# Tuning a minibinder against an ArsR-type protein

The target was an HTH arsR-type domain-containing protein from Methylobacteriaceae.

Target sequence: MEPSRPFASRRLLRAIEAALGRDGSITPLSLAELPKKMGVLSQEKRFLTFTFLLHAPSALTSQEIAEAIKDQHSNVLRNLHVLTAENLLVVEQDPVTSIYRYAINRITVGQIVAYFTVT

Starting binder sequence: GEEEEELIEIAKEFLSEEELEKFRKKIKKELKEFKKKFGEEKLEELVEFIKETFEKVKENKEKFEKIGLEPKTLFYILGGFNIAVAFFALQ

In silico complex, binder last:
């Protein structure tokens, strides 16, 4: 049996929240903060980088990302820095190897989703 | 199917007629891939998520216009974001 439209969207939204590691109420991103994040994501290579990392199973190095999206390493680094500065990504440094790895900021992504779906 | 036409109706507010032709081809392929991987029920849920997103955009139209993004860019970024997050959640 097909659920009603409000309930159907809520099941997917709950799956999204769970996948982001946020079970329960998420504070929506404010409309004051949303424009700059949309602007940063509006550049084709930055959007590709962000969506690639969203689906990545783990944090990745800039070289792994450059190989995956088939872009020059220097361009990838520049875009990673812009995305990280806007809190769309997080960066961690391996304490043993000193290598930097990048992942999506699950808090920020959840807040963007919540802005569009919470009344 | 019905999902494609629902998305075309949303897109009409953001895209020119020429841009709509390109969108039809692109979205037809993406929806077919999504449906194949996750099934019809999840495709319906994705379409509802997209509709909710753009209802919020309409409720705040002036503020979204002041971002300074072209309408087509705004449509593709937000729609693309919804699809990408849905794929992430369901894989």

Every structure and binding outcome described here was predicted by computer rather than measured.

## Step 1: F88I

The predicted call on F88I was greatly reduced binding. The binder's Phe88, on helix 4, had rested against the target's Ala19, Leu20, Leu54 and Arg106; with isoleucine there, the binder could not be placed reliably. A shorter, branched side chain probably could not span this largely nonpolar patch. The starting design was kept.

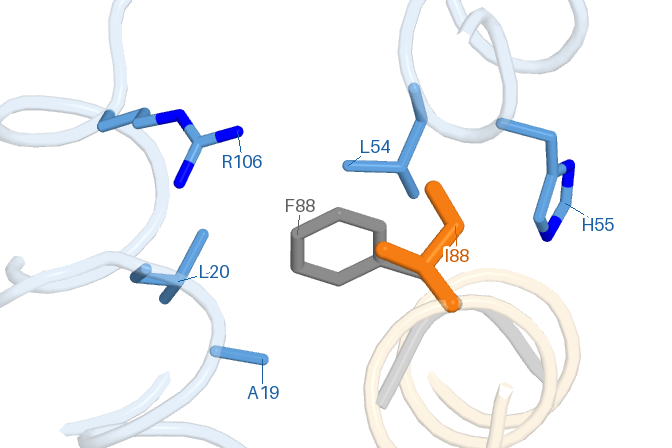
F88I laid onto the starting pose, with the old side chain gray, the new one orange, and target residues Ala19, Leu20, Leu54, His55 and Arg106 blue. In every panel, a dashed line is a polar contact in that particular model; a bond that most other predictions lack is treated as absent in the text.

## Step 2: L43A and A84D

The variant with L43A and A84D was predicted to be better able to bind. Binder position 43 made no lasting target contact before or after. Ala84 had touched the target's Thr51 and hydrogen-bonded through its backbone to His55; Asp84 lay against Thr51, Leu54 and His55, also hydrogen-bonding to the histidine. Aspartate plausibly suited the polar threonine and histidine, although neither change was tested alone. Both were carried forward.

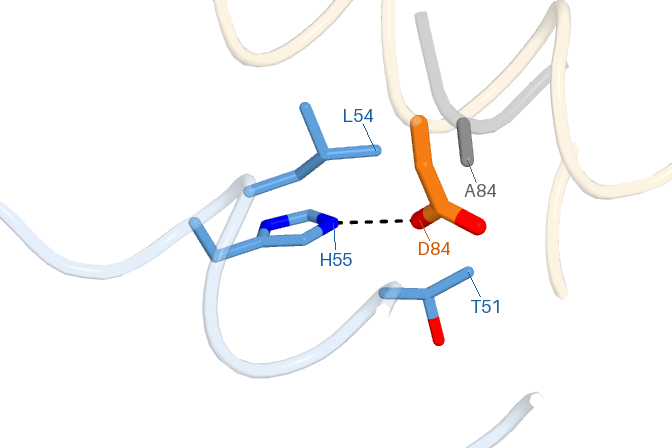
A84D beside target residues Thr51, Leu54 and His55.

## Step 3: F64M and L69I

F64M with L69I appeared to impair modelled binding severely. The binder's Phe64 had met the target's Leu34, Tyr115 and Phe116, while its loop residue Leu69 covered Leu34, Pro35 and Met38. No dependable complex emerged, and the pair was dropped. Both replacements were hydrophobic, suggesting that shape mattered at one or both positions.

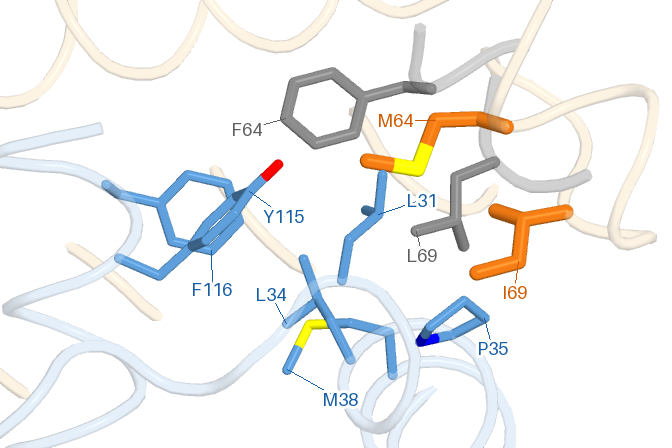
F64M and L69I near target residues Leu34, Pro35, Met38, Tyr115 and Phe116.

## Step 4: F88I

F88I was tried again, now on the step 2 design, and the predicted call was much weaker binding. Phe88 had reached the target's Ala19, Leu20, Leu54, Ile104 and Arg106, whereas Ile88 reached only Leu54. This supported the idea that isoleucine underfilled the site, and Phe88 stayed.

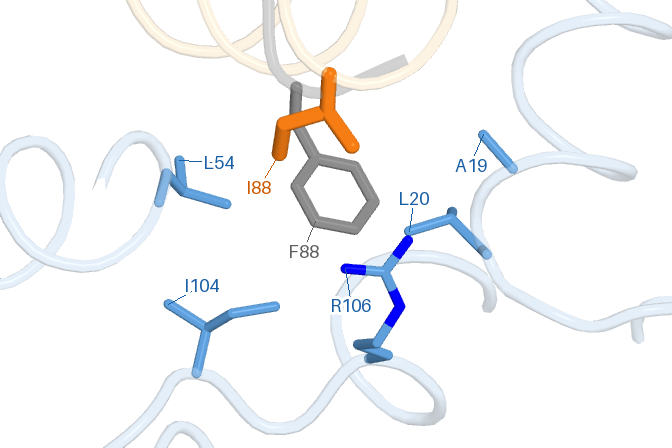
F88I among target residues Ala19, Leu20, Leu54, Ile104 and Arg106.

## Step 5: I77M and A86E

I77M with A86E was predicted to leave the binder far less able to bind. The binder's Ile77 had contacted the target's Met38, Leu41 and Ser42, and its Ala86 had touched Leu12. The variant had no trustworthy placement and was discarded. A charge beside the target's Leu12 may have been costly, but its effect could not be separated from the methionine's.

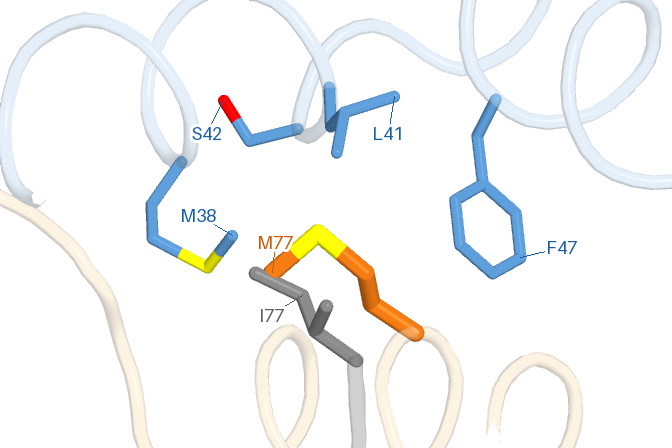
I77M with target residues Met38, Leu41, Ser42 and Phe47.

## Step 6: K56I

K56I appeared to weaken predicted binding sharply and was not kept. The binder's Lys56 had lain against the target's last residue, Thr119; isoleucine met Phe116 instead, and the binder's Glu45 stopped leaning on the target's Arg11. A long, charged side chain may have better suited the polar end of the target chain.

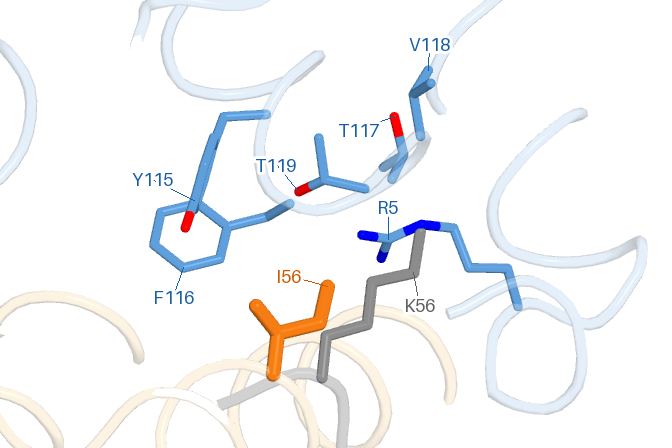
K56I near the target's Arg5 and Tyr115 through Thr119.

## Step 7: F88M

For F88M, the prediction was a large loss of binding. Without the binder's ring against the target's Ala19, Leu20, Leu54, Ile104 and Arg106, no convincing complex formed. Flexible methionine presumably could not replace a rigid, flat surface, and Phe88 remained.

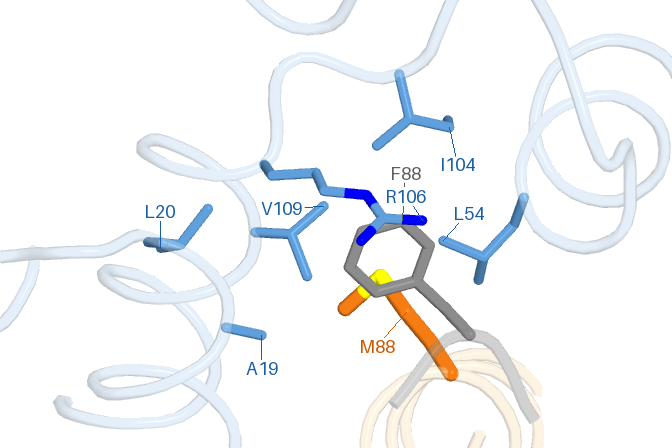
F88M among target residues Ala19, Leu20, Leu54, Ile104, Arg106 and Val109.

## Step 8: G80V

The G80V variant was computed to bind better. The binder's Gly80 had only grazed the target's Phe47, whereas valine settled against the ring, probably filling a gap. The binder's Tyr76 also met Phe47, and its Lys22 gained a salt bridge to the target's Glu44, though some packing on Arg11 and Leu12 was lost. This became the best design so far.

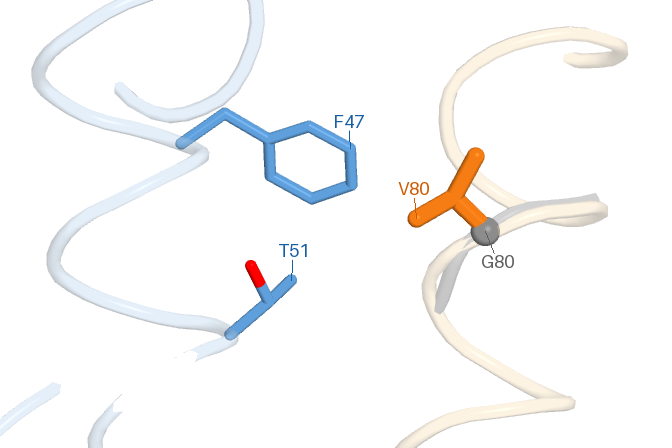
G80V beside target residues Phe47 and Thr51.

## Step 9: F88W

F88W appeared to impair modelled binding. Tryptophan kept the target's Leu20 and Arg106 and added Ile16, but lost Ala19, Leu54 and Ile104. The setback was milder than with isoleucine or methionine, suggesting that the site preferred an aromatic ring of phenylalanine's size. The change was dropped.

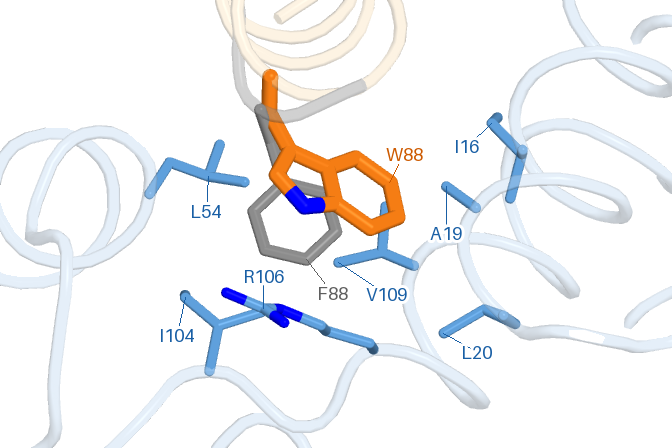
F88W among target residues Ile16, Ala19, Leu20, Leu54, Ile104 and Arg106.

## Step 10: E45D and F64V

The predicted call on E45D with F64V was far weaker binding. The binder's Glu45 had touched the target's Ala8 and formed a salt bridge with Arg11, while its Phe64 met Leu34 and Tyr115. The variant could not be positioned with confidence and was set aside. Either shortened side chain might have fallen short of its partners.

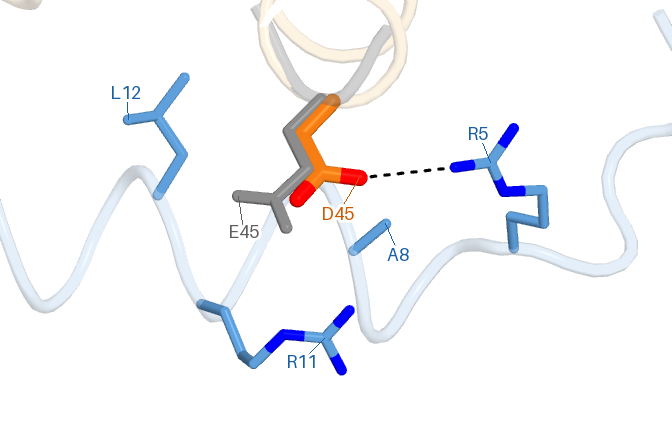
E45D near target residues Arg5, Ala8, Arg11 and Leu12.

## Step 11: V85I

V85I was predicted to leave the binder less able to bind. Isoleucine retained valine's contacts with the target's Ile16 and Leu54 and added Val109. However, Leu54 lost the binder's Phe88 while gaining its Phe81, so the extra bulk may have disturbed neighbouring rings. Val85 stayed.

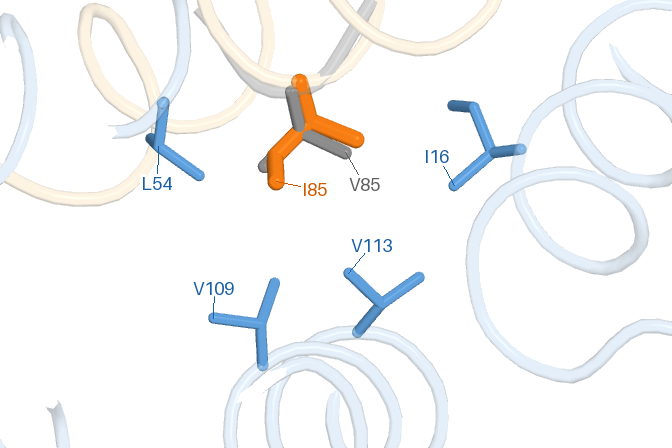
V85I with target residues Ile16, Leu54, Val109 and Val113.

## Step 12: V57M and K63F

V57M with K63F appeared to impair computed binding greatly. The binder's Val57 had touched the target's Phe116, but Met57 found no consistent partner; Phe63 met the target's Leu31, as lysine had. The binder's Ile67 and Leu69 also parted from Leu31 and Leu34, respectively. Either change could have been responsible, and neither was kept.

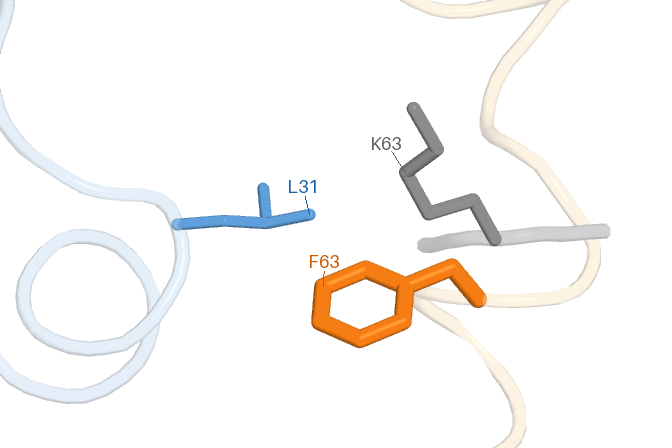
K63F beside target residue Leu31.

## Step 13: Y76K

For Y76K, the predicted call was enhanced binding. The binder's Tyr76 had rested on the target's Phe47, which lysine only brushed, while its Phe64 gained contact with the target's Leu31. These contacts did not clearly explain the gain. The variant became the best design so far.

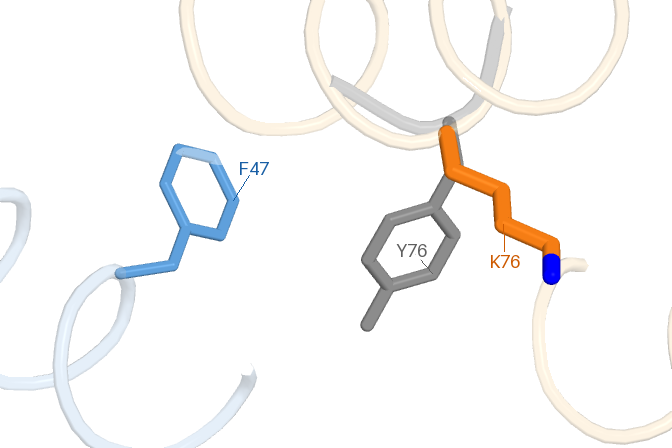
Y76K beside target residue Phe47.

## Step 14: I67L

The I67L variant was predicted to be about as able to bind. Leucine touched the target's Leu31 and Pro35 just as isoleucine had, suggesting that either branching pattern fitted. Ile67 was retained.

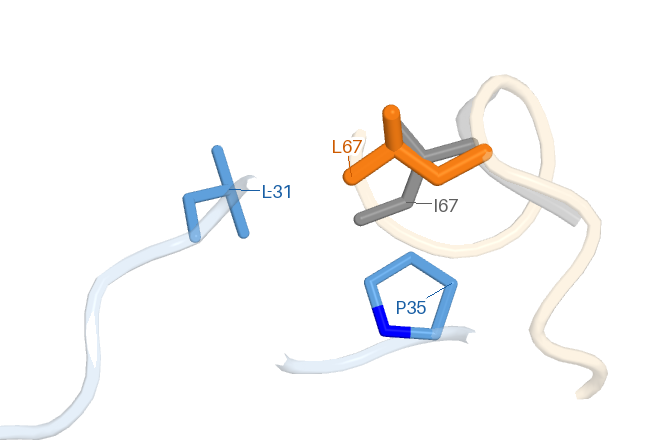
I67L with target residues Leu31 and Pro35.

## Step 15: F64I

F64I appeared to damage modelled binding badly and was discarded. The binder's Phe64 had spanned the target's Leu31, Leu34 and Tyr115, whereas Ile64 held no stable target contact. This step isolated position 64 and suggested that the ring's reach was needed.

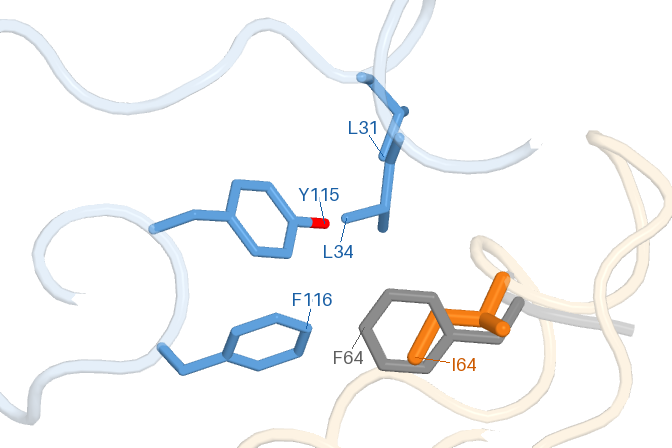
F64I near target residues Leu31, Leu34, Tyr115 and Phe116.

## Step 16: L74T

The prediction for L74T was much reduced binding. The binder's Leu74 had lain against the target's Met38; threonine touched Phe116 instead. The smaller, more polar residue probably left the methionine less well covered. Leu74 stayed.

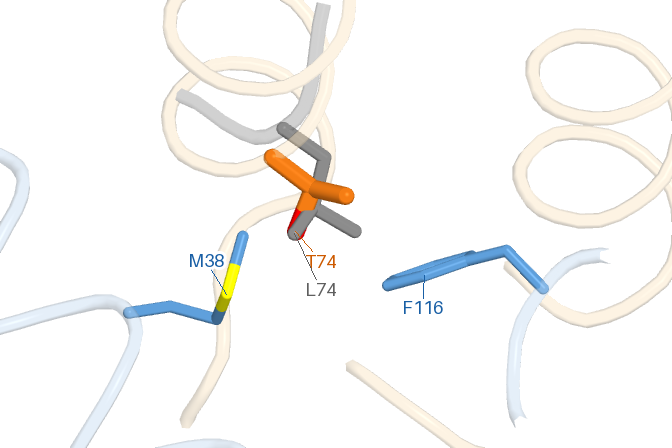
L74T with target residues Met38 and Phe116.

## Step 17: L46Y

L46Y was computed to leave the binder far less able to bind. Both side chains touched the target's Leu12, but the variant lost salt bridges to the target's Glu44 and Arg11, and the binder's Phe88 left the target's Leu54. The bulkier tyrosine may have shifted the binder's seating, and it was not kept.

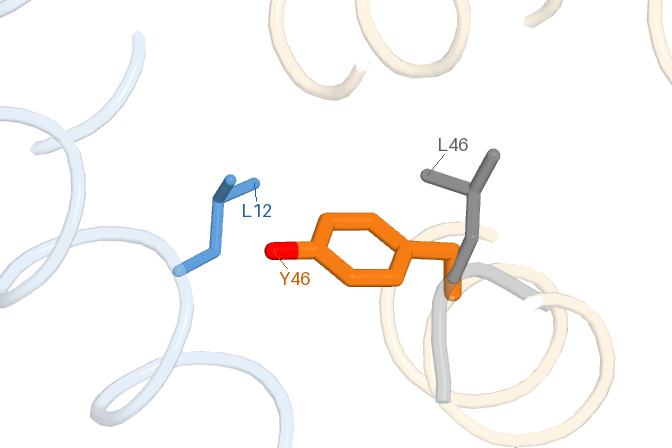
L46Y beside target residue Leu12.

## The final design

The best design overall came from step 13 and carried L43A, Y76K, G80V and A84D. It was predicted to bind far better than the start, with a confidently modelled interface.

Final binder sequence: GEEEEELIEIAKEFLSEEELEKFRKKIKKELKEFKKKFGEEKAEELVEFIKETFEKVKENKEKFEKIGLEPKTLFKILGVFNIDVAFFALQ

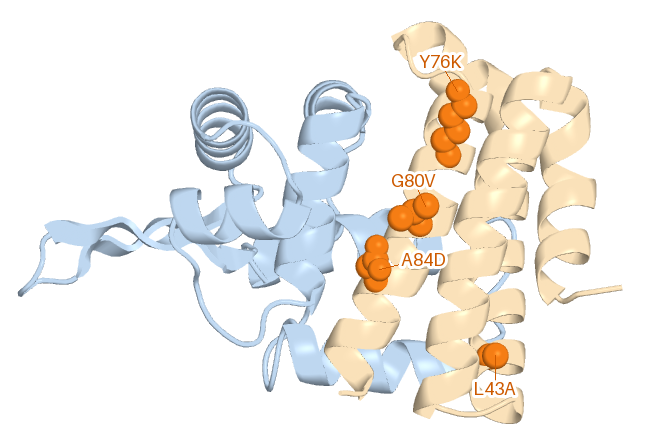
The final complex, with the target pale blue, the binder pale orange and side chains that differ from the start as orange spheres.

## What this target wants from a binder

The predictions favored a closely fitted hydrophobic face on binder helices 3 and 4. Phenylalanine was preferred at 88, against the target's Leu20 and Leu54, and at 64, against its Leu34 and Tyr115. Valine suited binder positions 80 and 85, leucine suited 46 and 74, and 67 accepted isoleucine or leucine. The binder's Phe49 and Phe81 also made broad contacts but were never varied.

Among polar binder residues, the predictions favored lysine at 56 and 76, and aspartate at 84 beside the target's His55, though that was tested only with L43A. Salt bridges to the target's Arg5, Arg11 and Glu44 completed the modelled interface.

The predictions argued against replacing the rings at binder positions 64 and 88, adding bulk at 46 or 85, putting a small polar residue at 74, or trading Lys56 for isoleucine. Matching side-chain shape to each patch seemed to matter more than simply adding hydrophobic surface.